A small protein whose surface mixes charged and polar groups with scattered hydrophobic side chains poses an awkward chemical problem. A binder has to cover the nonpolar atoms while replacing the hydrogen bonds that their polar neighbours would otherwise make with water. The target here was an archaeal NIF system FeS cluster assembly NifU C-terminal domain-containing protein, or possibly one domain of it, and the binder was an antibody Fv.

Target sequence: MVDKQLILDSVGPVQAVLDAHDGIVNVVDTTGGIISISLEGGCTGCGSTPMTAMQIYYSLMKLHEVNDVIFLNGELPEYMRQFIDEKLSHEADE

Starting design: VH: QVQLVQSGAEVKKPGASVKVSCKASGYTFDDHLTNWMRQAPGQGLEWMGWIILNNGYTKYADKFQGRVTFTLDTSISTAYMELSRLRSDDTAVYYCARVKEGGLIFAYWGQGTLVTVSS VL: DVVMTQSPLSLPVTLGQPASISCRSSQSYSSSVALNRIHWYLQKPGQSPQLLIYKLSNLHSGVPDRFSGSGSGTDFTLKISRVEAEDVGVYYCMQTFNTPLTFGQGTKLEIK

Computed backbone of the complex, before any changes:
Amino acid sequence: MVDKQLILDSVGPVQAVLDAHDGIVNVVDTTGGIISISLEGGCTGCGSTPMTAMQIYYSLMKLHEVNDVIFLNGELPEYMRQFIDEKLSHEADE
Amino acid sequence: QVQLVQSGAEVKKPGASVKVSCKASGYTFDDHLTNWMRQAPGQGLEWMGWIILNNGYTKYADKFQGRVTFTLDTSISTAYMELSRLRSDDTAVYYCARVKEGGLIFAYWGQGTLVTVSS
Amino acid sequence: DVVMTQSPLSLPVTLGQPASISCRSSQSYSSSVALNRIHWYLQKPGQSPQLLIYKLSNLHSGVPDRFSGSGSGTDFTLKISRVEAEDVGVYYCMQTFNTPLTFGQGTKLEIK
């Protein structure tokens, strides 16, 4: 089981951006390293919501404990997910 | 120690459905991701999808979407895989597997269930 | 879908000699995030698959240190420094970075 606090700490920088728009990141479930997320409040349906979902997806998928990230309200379009997947597969190691 | 025990072999006709069970023992059933794979005779392994105990979220490989359903009965620590509209090329050994904490790393496998589909 | 292609498909080996199994992915994996999602399984005759190597190079509990895993990009390798009779079976590589999760087609190791 992945620790919810580890997930919340990892999205801290994104939460700061959401705070500027009165948005909240809810970590709903972490079973099996599959992180279920709800983005709530703020500019619901505005153009910045998919960008925020991308940032969360990128940050969480870098964690070795995380196997997938699911946005419960459809905040991450498939084409954006595919873009991040491509980036993550090719990033240089430190 | 974790054990996964699957239901027995089945023989089905094309167009029928099959439901394979996978019972877990040896630790609590409350935080596990159950995966299903199959292996056609003389062939390699094929991932079918997963189900999460806590929320019942399922992910199915596109190939099986619309024909496969995963369910759970937590009261008896059992996961189920049902495959409908069977065809002869669905003949395979079906496996359940559980991950070790921290990954999609299949550390625990059931013994397999042979499903034979023949006219 | 990411295709994992193993070679050779059949590998006869003399006892005590080294063995090497190649696995090539259709997608390049060069980051640590991606490489941590490459795994190997062994299916002994008549048995279910068993975990052998996880996260590219880590040996599962009880696996002898004569096994090793490595790789990057599209090329991944499992090596056995000295083959023993108990090593007979079919070896599968696997990627868990992209869904659907995919296995290689298997390499059958036999004692000649």

HC and LC denote the antibody's heavy and light chains, each numbered sequentially rather than by an antibody scheme. All structures and effects on binding described here came from a structure prediction model, and none was measured at the bench. The starting design could not be placed on the target with confidence.

The first mutant, HC D31F + HC E101M, reduced predicted binding relative to the start. It exchanged acidic residues in CDR-H1 and CDR-H3 for hydrophobic ones. Such exchanges generally pay only if the new side chains find a nonpolar surface to cover, but neither design had a dependable pose in which to check this.

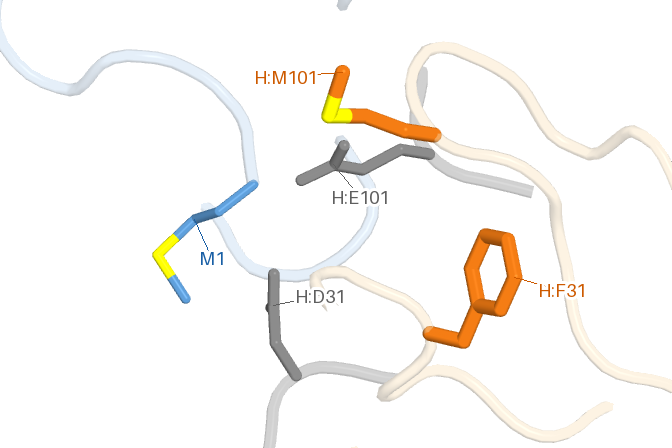
HC D31F + HC E101M near target Met1, with the old binder laid onto the new pose, old side chains in gray, new ones in orange and the target residue in blue. These views use one predicted model apiece and draw its polar contacts as dashes; some don't hold up in repeat predictions, and the text doesn't count them.

With HC E101W + LC R37I, predicted binding was also reduced. A bulky indole replaced the CDR-H3 carboxylate, and a branched hydrocarbon replaced a positive charge in CDR-L1. The antibody's placement remained uncertain, so no contact could account for the loss.

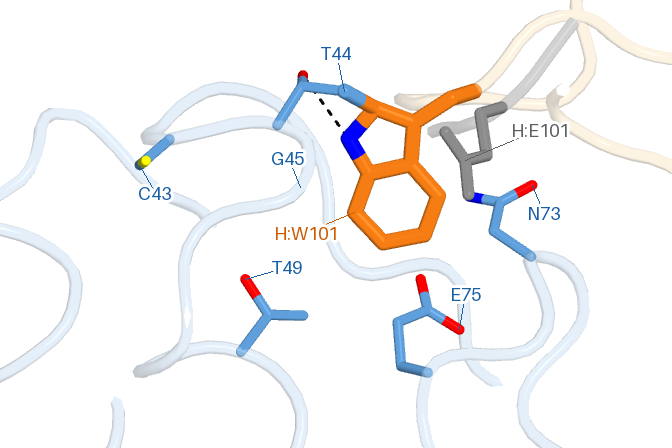
HC E101W with target Cys43, Thr44, Gly45, Thr49, Asn73 and Glu75, the old binder laid onto the new pose.

LC S30H reduced predicted binding on its own. It put an imidazole ring in place of a small hydroxyl group in CDR-L1. Without a credible complex before or after, the structural reason stayed unknown.

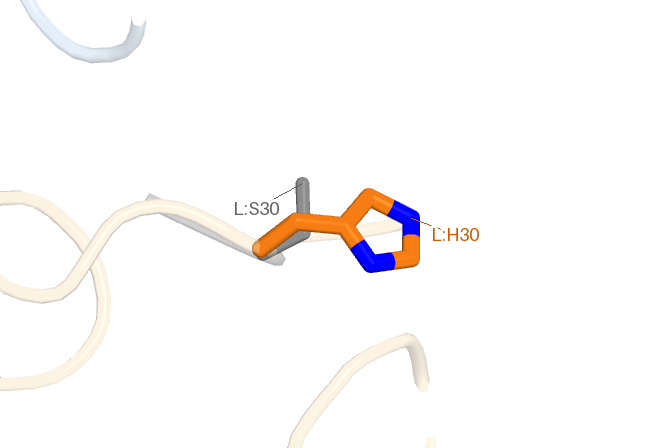
LC S30H, with the old binder laid onto the new pose and no target residue near enough to draw.

HC L104I left predicted binding essentially unchanged. Isoleucine kept the size and hydrophobicity of this CDR-H3 residue and merely moved its branch closer to the backbone. The pose was still unresolved, and the starting sequence remained the best design so far.

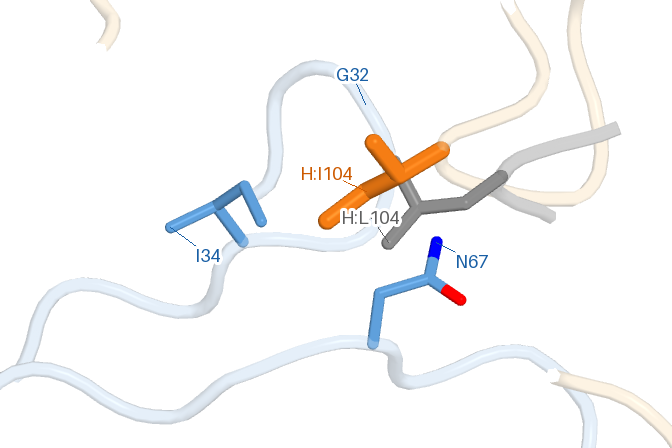
HC L104I with target Gly32, Ile34 and Asn67.

Predicted binding was reduced by LC L35N + LC N98R. The first mutation made a hydrophobic CDR-L1 position polar, and the second added a long, positive side chain to CDR-L3. No reliable interface emerged to show which was responsible, and neither was kept.

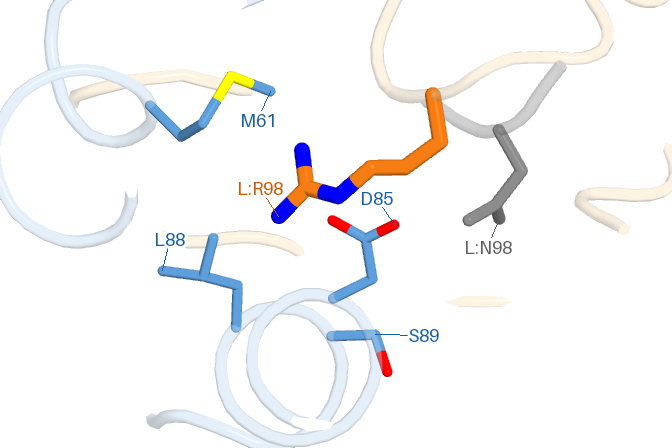
LC N98R with target Met61, Asp85, Leu88 and Ser89.

HC L33V + HC N54K improved predicted binding, and this mutant became the best design so far. The antibody now settled into a well-defined position. HC Val33 in CDR-H1 lay against target Thr31 and Ile34, while HC Lys54 in CDR-H2 formed a salt bridge with target Asp29.

Both mutations thus addressed one short stretch of strand and loop. The shorter valine may have fitted there more easily than leucine, and lysine supplied a complementary charge that asparagine lacked. Because they arrived together, neither could be credited alone, and both were carried forward.

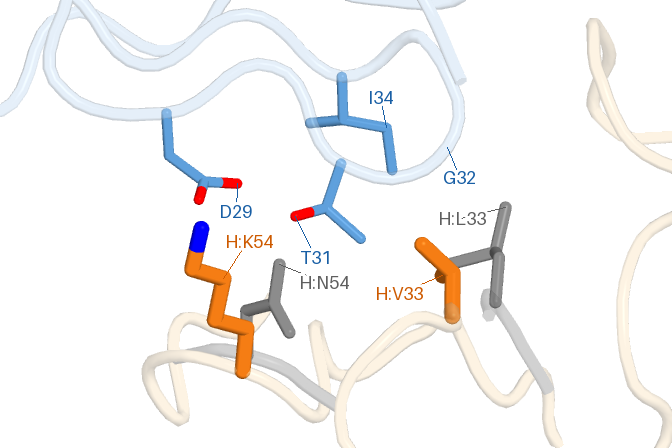
HC L33V + HC N54K with target Asp29, Thr31, Gly32 and Ile34.

On that background, HC D31L + HC G103S greatly reduced predicted binding. HC Asp31 had rested against target Met1, and HC Gly103 had just grazed target Gly32 and Asn67, but the mutant lost its defined pose. Glycine allows close approaches and backbone angles that other residues resist, so serine may have disturbed CDR-H3, although the leucine could also have been responsible.

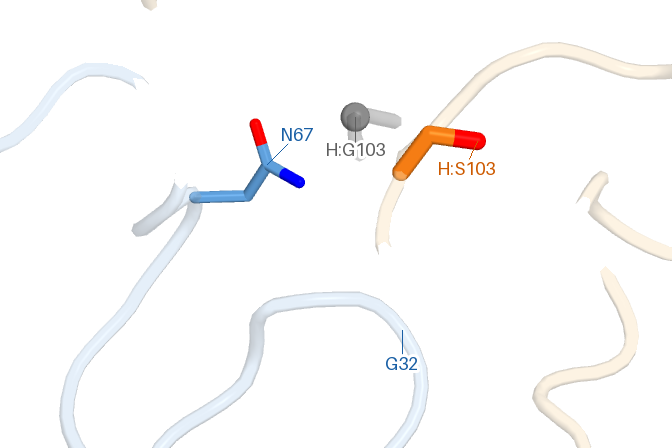
HC G103S with target Gly32 and Asn67.

LC A34L sharply reduced predicted binding. The methyl group of LC Ala34 had sat against Ser89, in a helix near the target's C terminus, and with leucine the complex could no longer be modelled confidently. The likely inference was that this spot had room for little more than a methyl group.

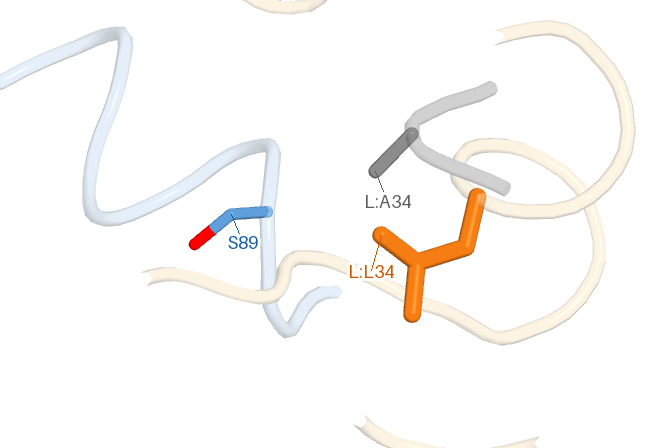
LC A34L beside target Ser89, with the mutant laid onto the earlier design's pose.

For HC W50S + LC V33I, predicted binding was strongly reduced. HC Trp50 had covered target Ile34 and Ile70, and LC Val33 had leaned on target Lys62. Afterwards the placement was uncertain. Serine could hardly replace a broad aromatic face over hydrophobic strand residues, which made it the more obvious suspect, but the extra methyl group at LC position 33 was not tested separately.

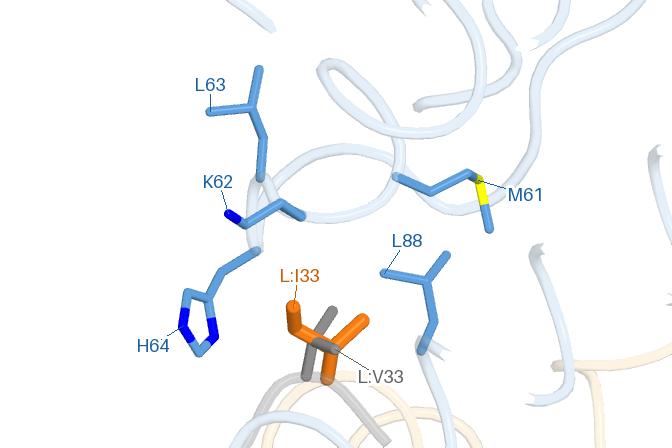
LC V33I with target Met61, Lys62, Leu63, His64 and Leu88.

HC Y57F + LC S28K reduced predicted binding and left the pose in doubt. HC Tyr57 had lain against target Ser36 and Leu72, and the backbone of LC Ser28 had hydrogen-bonded to target His90. Losing the tyrosine hydroxyl may have mattered, or lysine may have shifted CDR-L1, since even a backbone bond depends on the attached side chain fitting its surroundings.

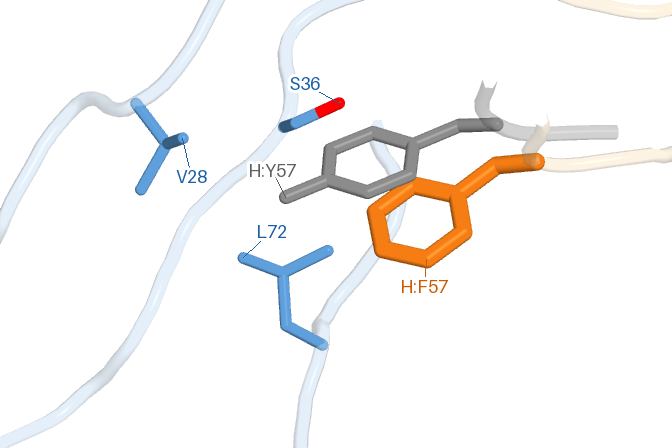
HC Y57F with target Val28, Ser36 and Leu72.

HC G103D + LC S31I brought a large reduction in predicted binding, and no trustworthy pose remained. LC Ser31 had hydrogen-bonded to the backbone of target Leu88, paired its own backbone with that of target Ser89, and touched target Glu91. Isoleucine had no hydroxyl to offer, while aspartate put bulk and charge where HC Gly103 had approached target Gly32 and Asn67. Either change could plausibly have done the damage.

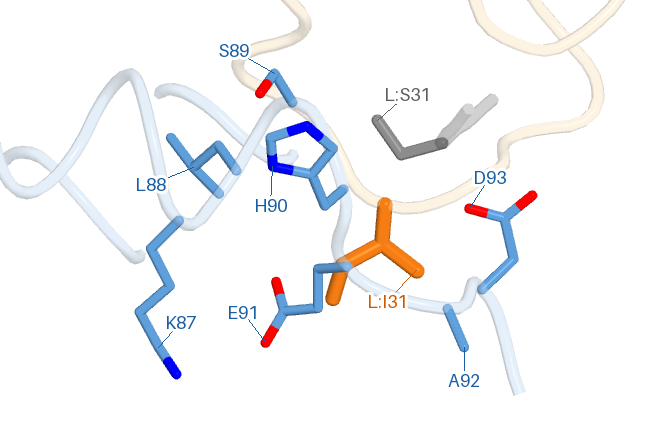
LC S31I with target residues Lys87 through Asp93, the mutant laid onto the earlier design's pose.

With HC G102D + LC R37K, predicted binding improved. HC Gly102 had made glancing contact with target Asn67, whereas the aspartate brushed target Met1. LC Arg37 had hydrogen-bonded to the backbone of target Leu63 and Val66, and the lysine instead rested against target Asn67.

These contacts did not readily explain the gain, since hydrogen bonds were given up for modest packing. Both mutations entered the best design so far, with their separate contributions unknown.

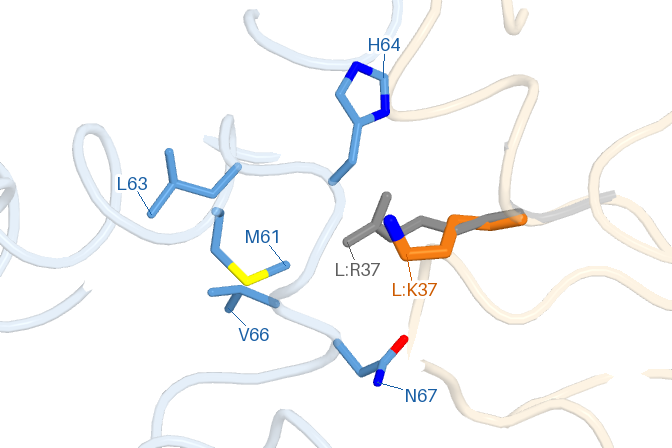
LC R37K with target Met61, Leu63, His64, Val66 and Asn67.

Predicted binding was about the same after HC Y57V. The tyrosine's packing against target Ser36 and Leu72 gave way to marginal contact with target Ile70 and Leu72, and elsewhere LC Tyr29 lost its contact with target Ser89. The aromatic ring therefore seemed dispensable despite its place in the interface. Valine offered no clear advantage, however, so tyrosine stayed.

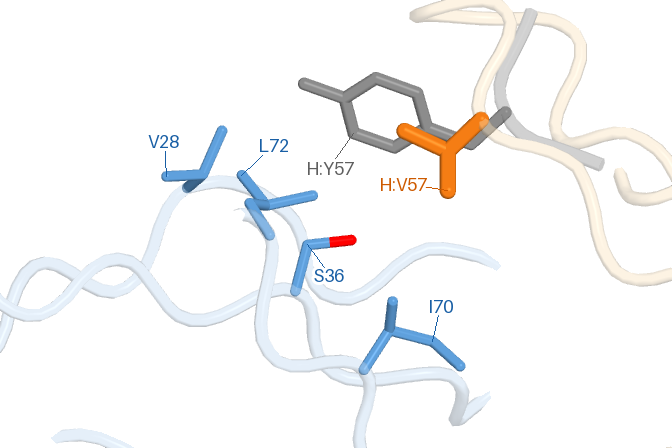
HC Y57V with target Val28, Ser36, Ile70 and Leu72.

LC S32Q reduced predicted binding. LC Ser32 had hydrogen-bonded to target His64 and Asp93, and its backbone had also bonded to Asp93. Glutamine kept only a faint contact with that aspartate. Although it is a capable hydrogen-bonding residue, its polar group probably lay too far from the backbone to meet partners at serine's short reach.

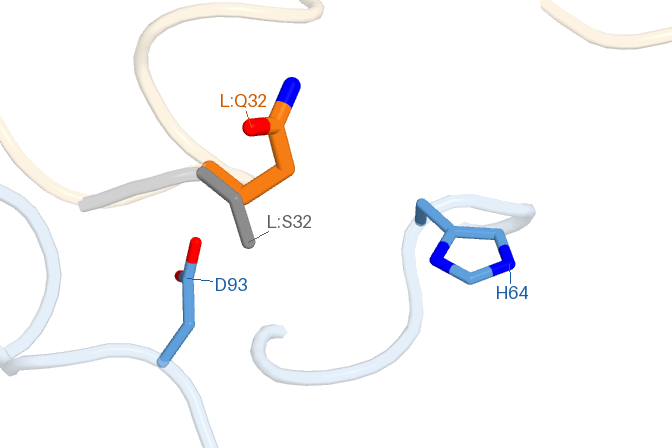
LC S32Q with target His64 and Asp93.

HC L104F improved predicted binding and was carried into the best design so far. Leucine had contacted target Asn67, and phenylalanine kept that contact while also reaching target Ile34. The larger, flat ring probably extended the hydrophobic cover that HC Val33 and HC Trp50 gave this isoleucine. The earlier, neutral HC L104I had added no size, which fitted this reading, although it was tried before there was a settled pose.

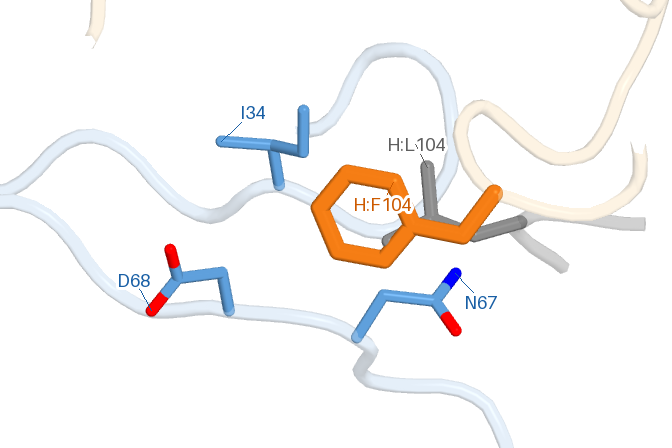
HC L104F with target Ile34, Asn67 and Asp68.

At the neighbouring position, HC G103I reduced predicted binding. By this stage HC Gly103 formed a backbone-to-backbone hydrogen bond with target Gly32, whereas isoleucine only skimmed Gly32 and Asn67. The backbone of HC Asp102 gained a hydrogen bond to target Asn67, but LC Lys37 lost its contact with that residue. A branched side chain seemed to prevent the close approach that glycine allowed, in keeping with the losses in the double mutants carrying serine or aspartate here.

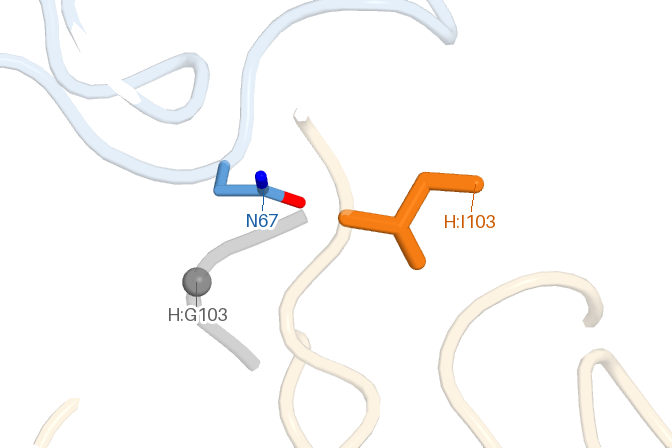
HC G103I near target Asn67, with the old binder laid onto the new pose.

HC F104L + LC S31G greatly reduced predicted binding. Returning to leucine removed the contact with target Ile34. Glycine preserved the backbone pairing with target Ser89, but gave up the serine's hydrogen bonds to the backbone of target Leu88 and Ser89 and its contact with Glu91. Elsewhere, LC Ser32 lost its bond to target His64, and LC Lys37 parted from target Asn67.

New hydrogen bonds from HC Asn55 to target Asp29 and from LC Ser30 to target His90 did not compensate. The loss was larger than the earlier gain from phenylalanine, which suggested that the LC Ser31 side chain mattered in its own right.

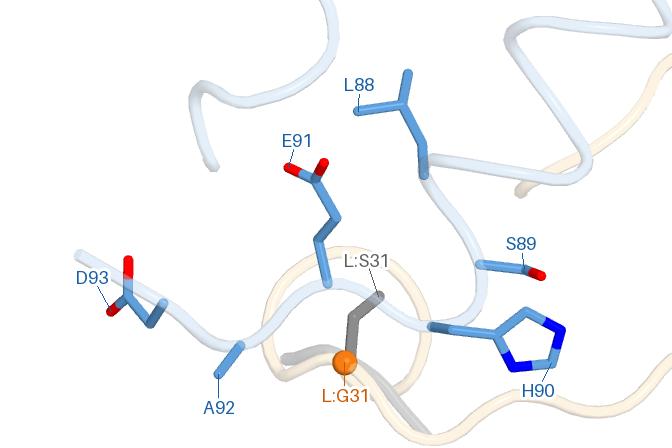
LC S31G with target residues Leu88 through Asp93.

LC S30K + LC N98S improved predicted binding, and both mutations were kept. LC Lys30 retained the serine's backbone pairing with target Ser89 and added packing against target His90 and Ala92. In CDR-L3, LC Asn98 had scarcely reached target Asp85, whereas serine sat against it and formed a hydrogen bond.

Nearby, LC Gln27 gained contact with target Glu86, and LC Ser28 gained backbone and side-chain hydrogen bonds to target His90, although LC Tyr29 lost contact with target Ser89. A flexible lysine and a compact serine may have let the loops fit this helix more closely, but their effects were not separated. The earlier histidine at LC position 30 and arginine at LC position 98 had been tried without a reliable pose, so they offered only a weak comparison.

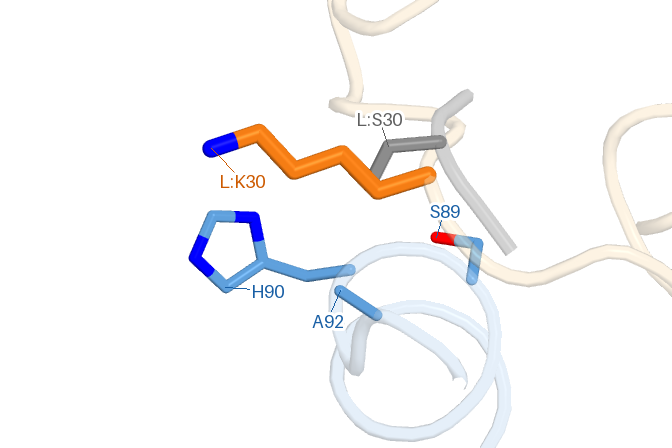
LC S30K with target Ser89, His90 and Ala92.

That mutant was the best design overall, carrying HC L33V + HC N54K + HC G102D + HC L104F + LC S30K + LC R37K + LC N98S. Its predicted binding was greatly improved over the start, and its interface was modelled with confidence.

Final design: VH: QVQLVQSGAEVKKPGASVKVSCKASGYTFDDHVTNWMRQAPGQGLEWMGWIILKNGYTKYADKFQGRVTFTLDTSISTAYMELSRLRSDDTAVYYCARVKEDGFIFAYWGQGTLVTVSS VL: DVVMTQSPLSLPVTLGQPASISCRSSQSYKSSVALNKIHWYLQKPGQSPQLLIYKLSNLHSGVPDRFSGSGSGTDFTLKISRVEAEDVGVYYCMQTFSTPLTFGQGTKLEIK

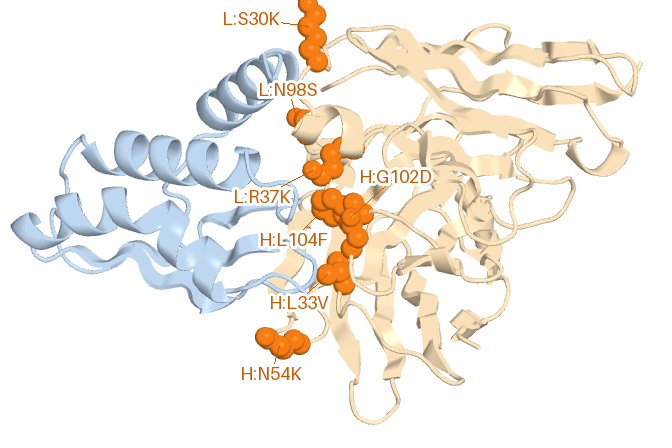
The whole final complex, with the target in pale blue, the binder in pale orange and the side chains that differ from the start as orange spheres.

On the heavy chain, the predictions favored hydrophobic cover for the target's strands, bordered by complementary charges. HC Val33, Trp50, Ile52 and Phe104 gathered around target Ile34, with the tryptophan also covering target Ile70. Phenylalanine at HC position 104 was the only improvement isolated by a single mutation. At the edges, HC Lys54 and Lys59 formed salt bridges with target Asp29 and Asp68, respectively, although Lys59 also lay near the like charge of target Arg81. HC Asp102 and LC Lys37 both met target Asn67, and HC position 57 accepted either tyrosine or valine.

On the light chain, the predictions favored small side chains against the target's C-terminal helix and tail: LC Ser28, Ser31, Ser32 and Ser98 for short hydrogen bonds, and LC Ala34 for a close fit. Larger residues found room at LC Lys30, beside target His90 and Ala92, and at LC Phe97, against target Met61, Asp85, Leu88 and Ser89.

The changes most clearly disfavored were added bulk at HC Gly103, LC Ser32 or LC Ala34. Paired mutations also argued, less directly, against removing the hydroxyl of LC Ser31 or the ring of HC Trp50. Overall, the predictions favored broad nonpolar contact around target Ile34 and small residues at the tight spots where the antibody's loops ran close to the target.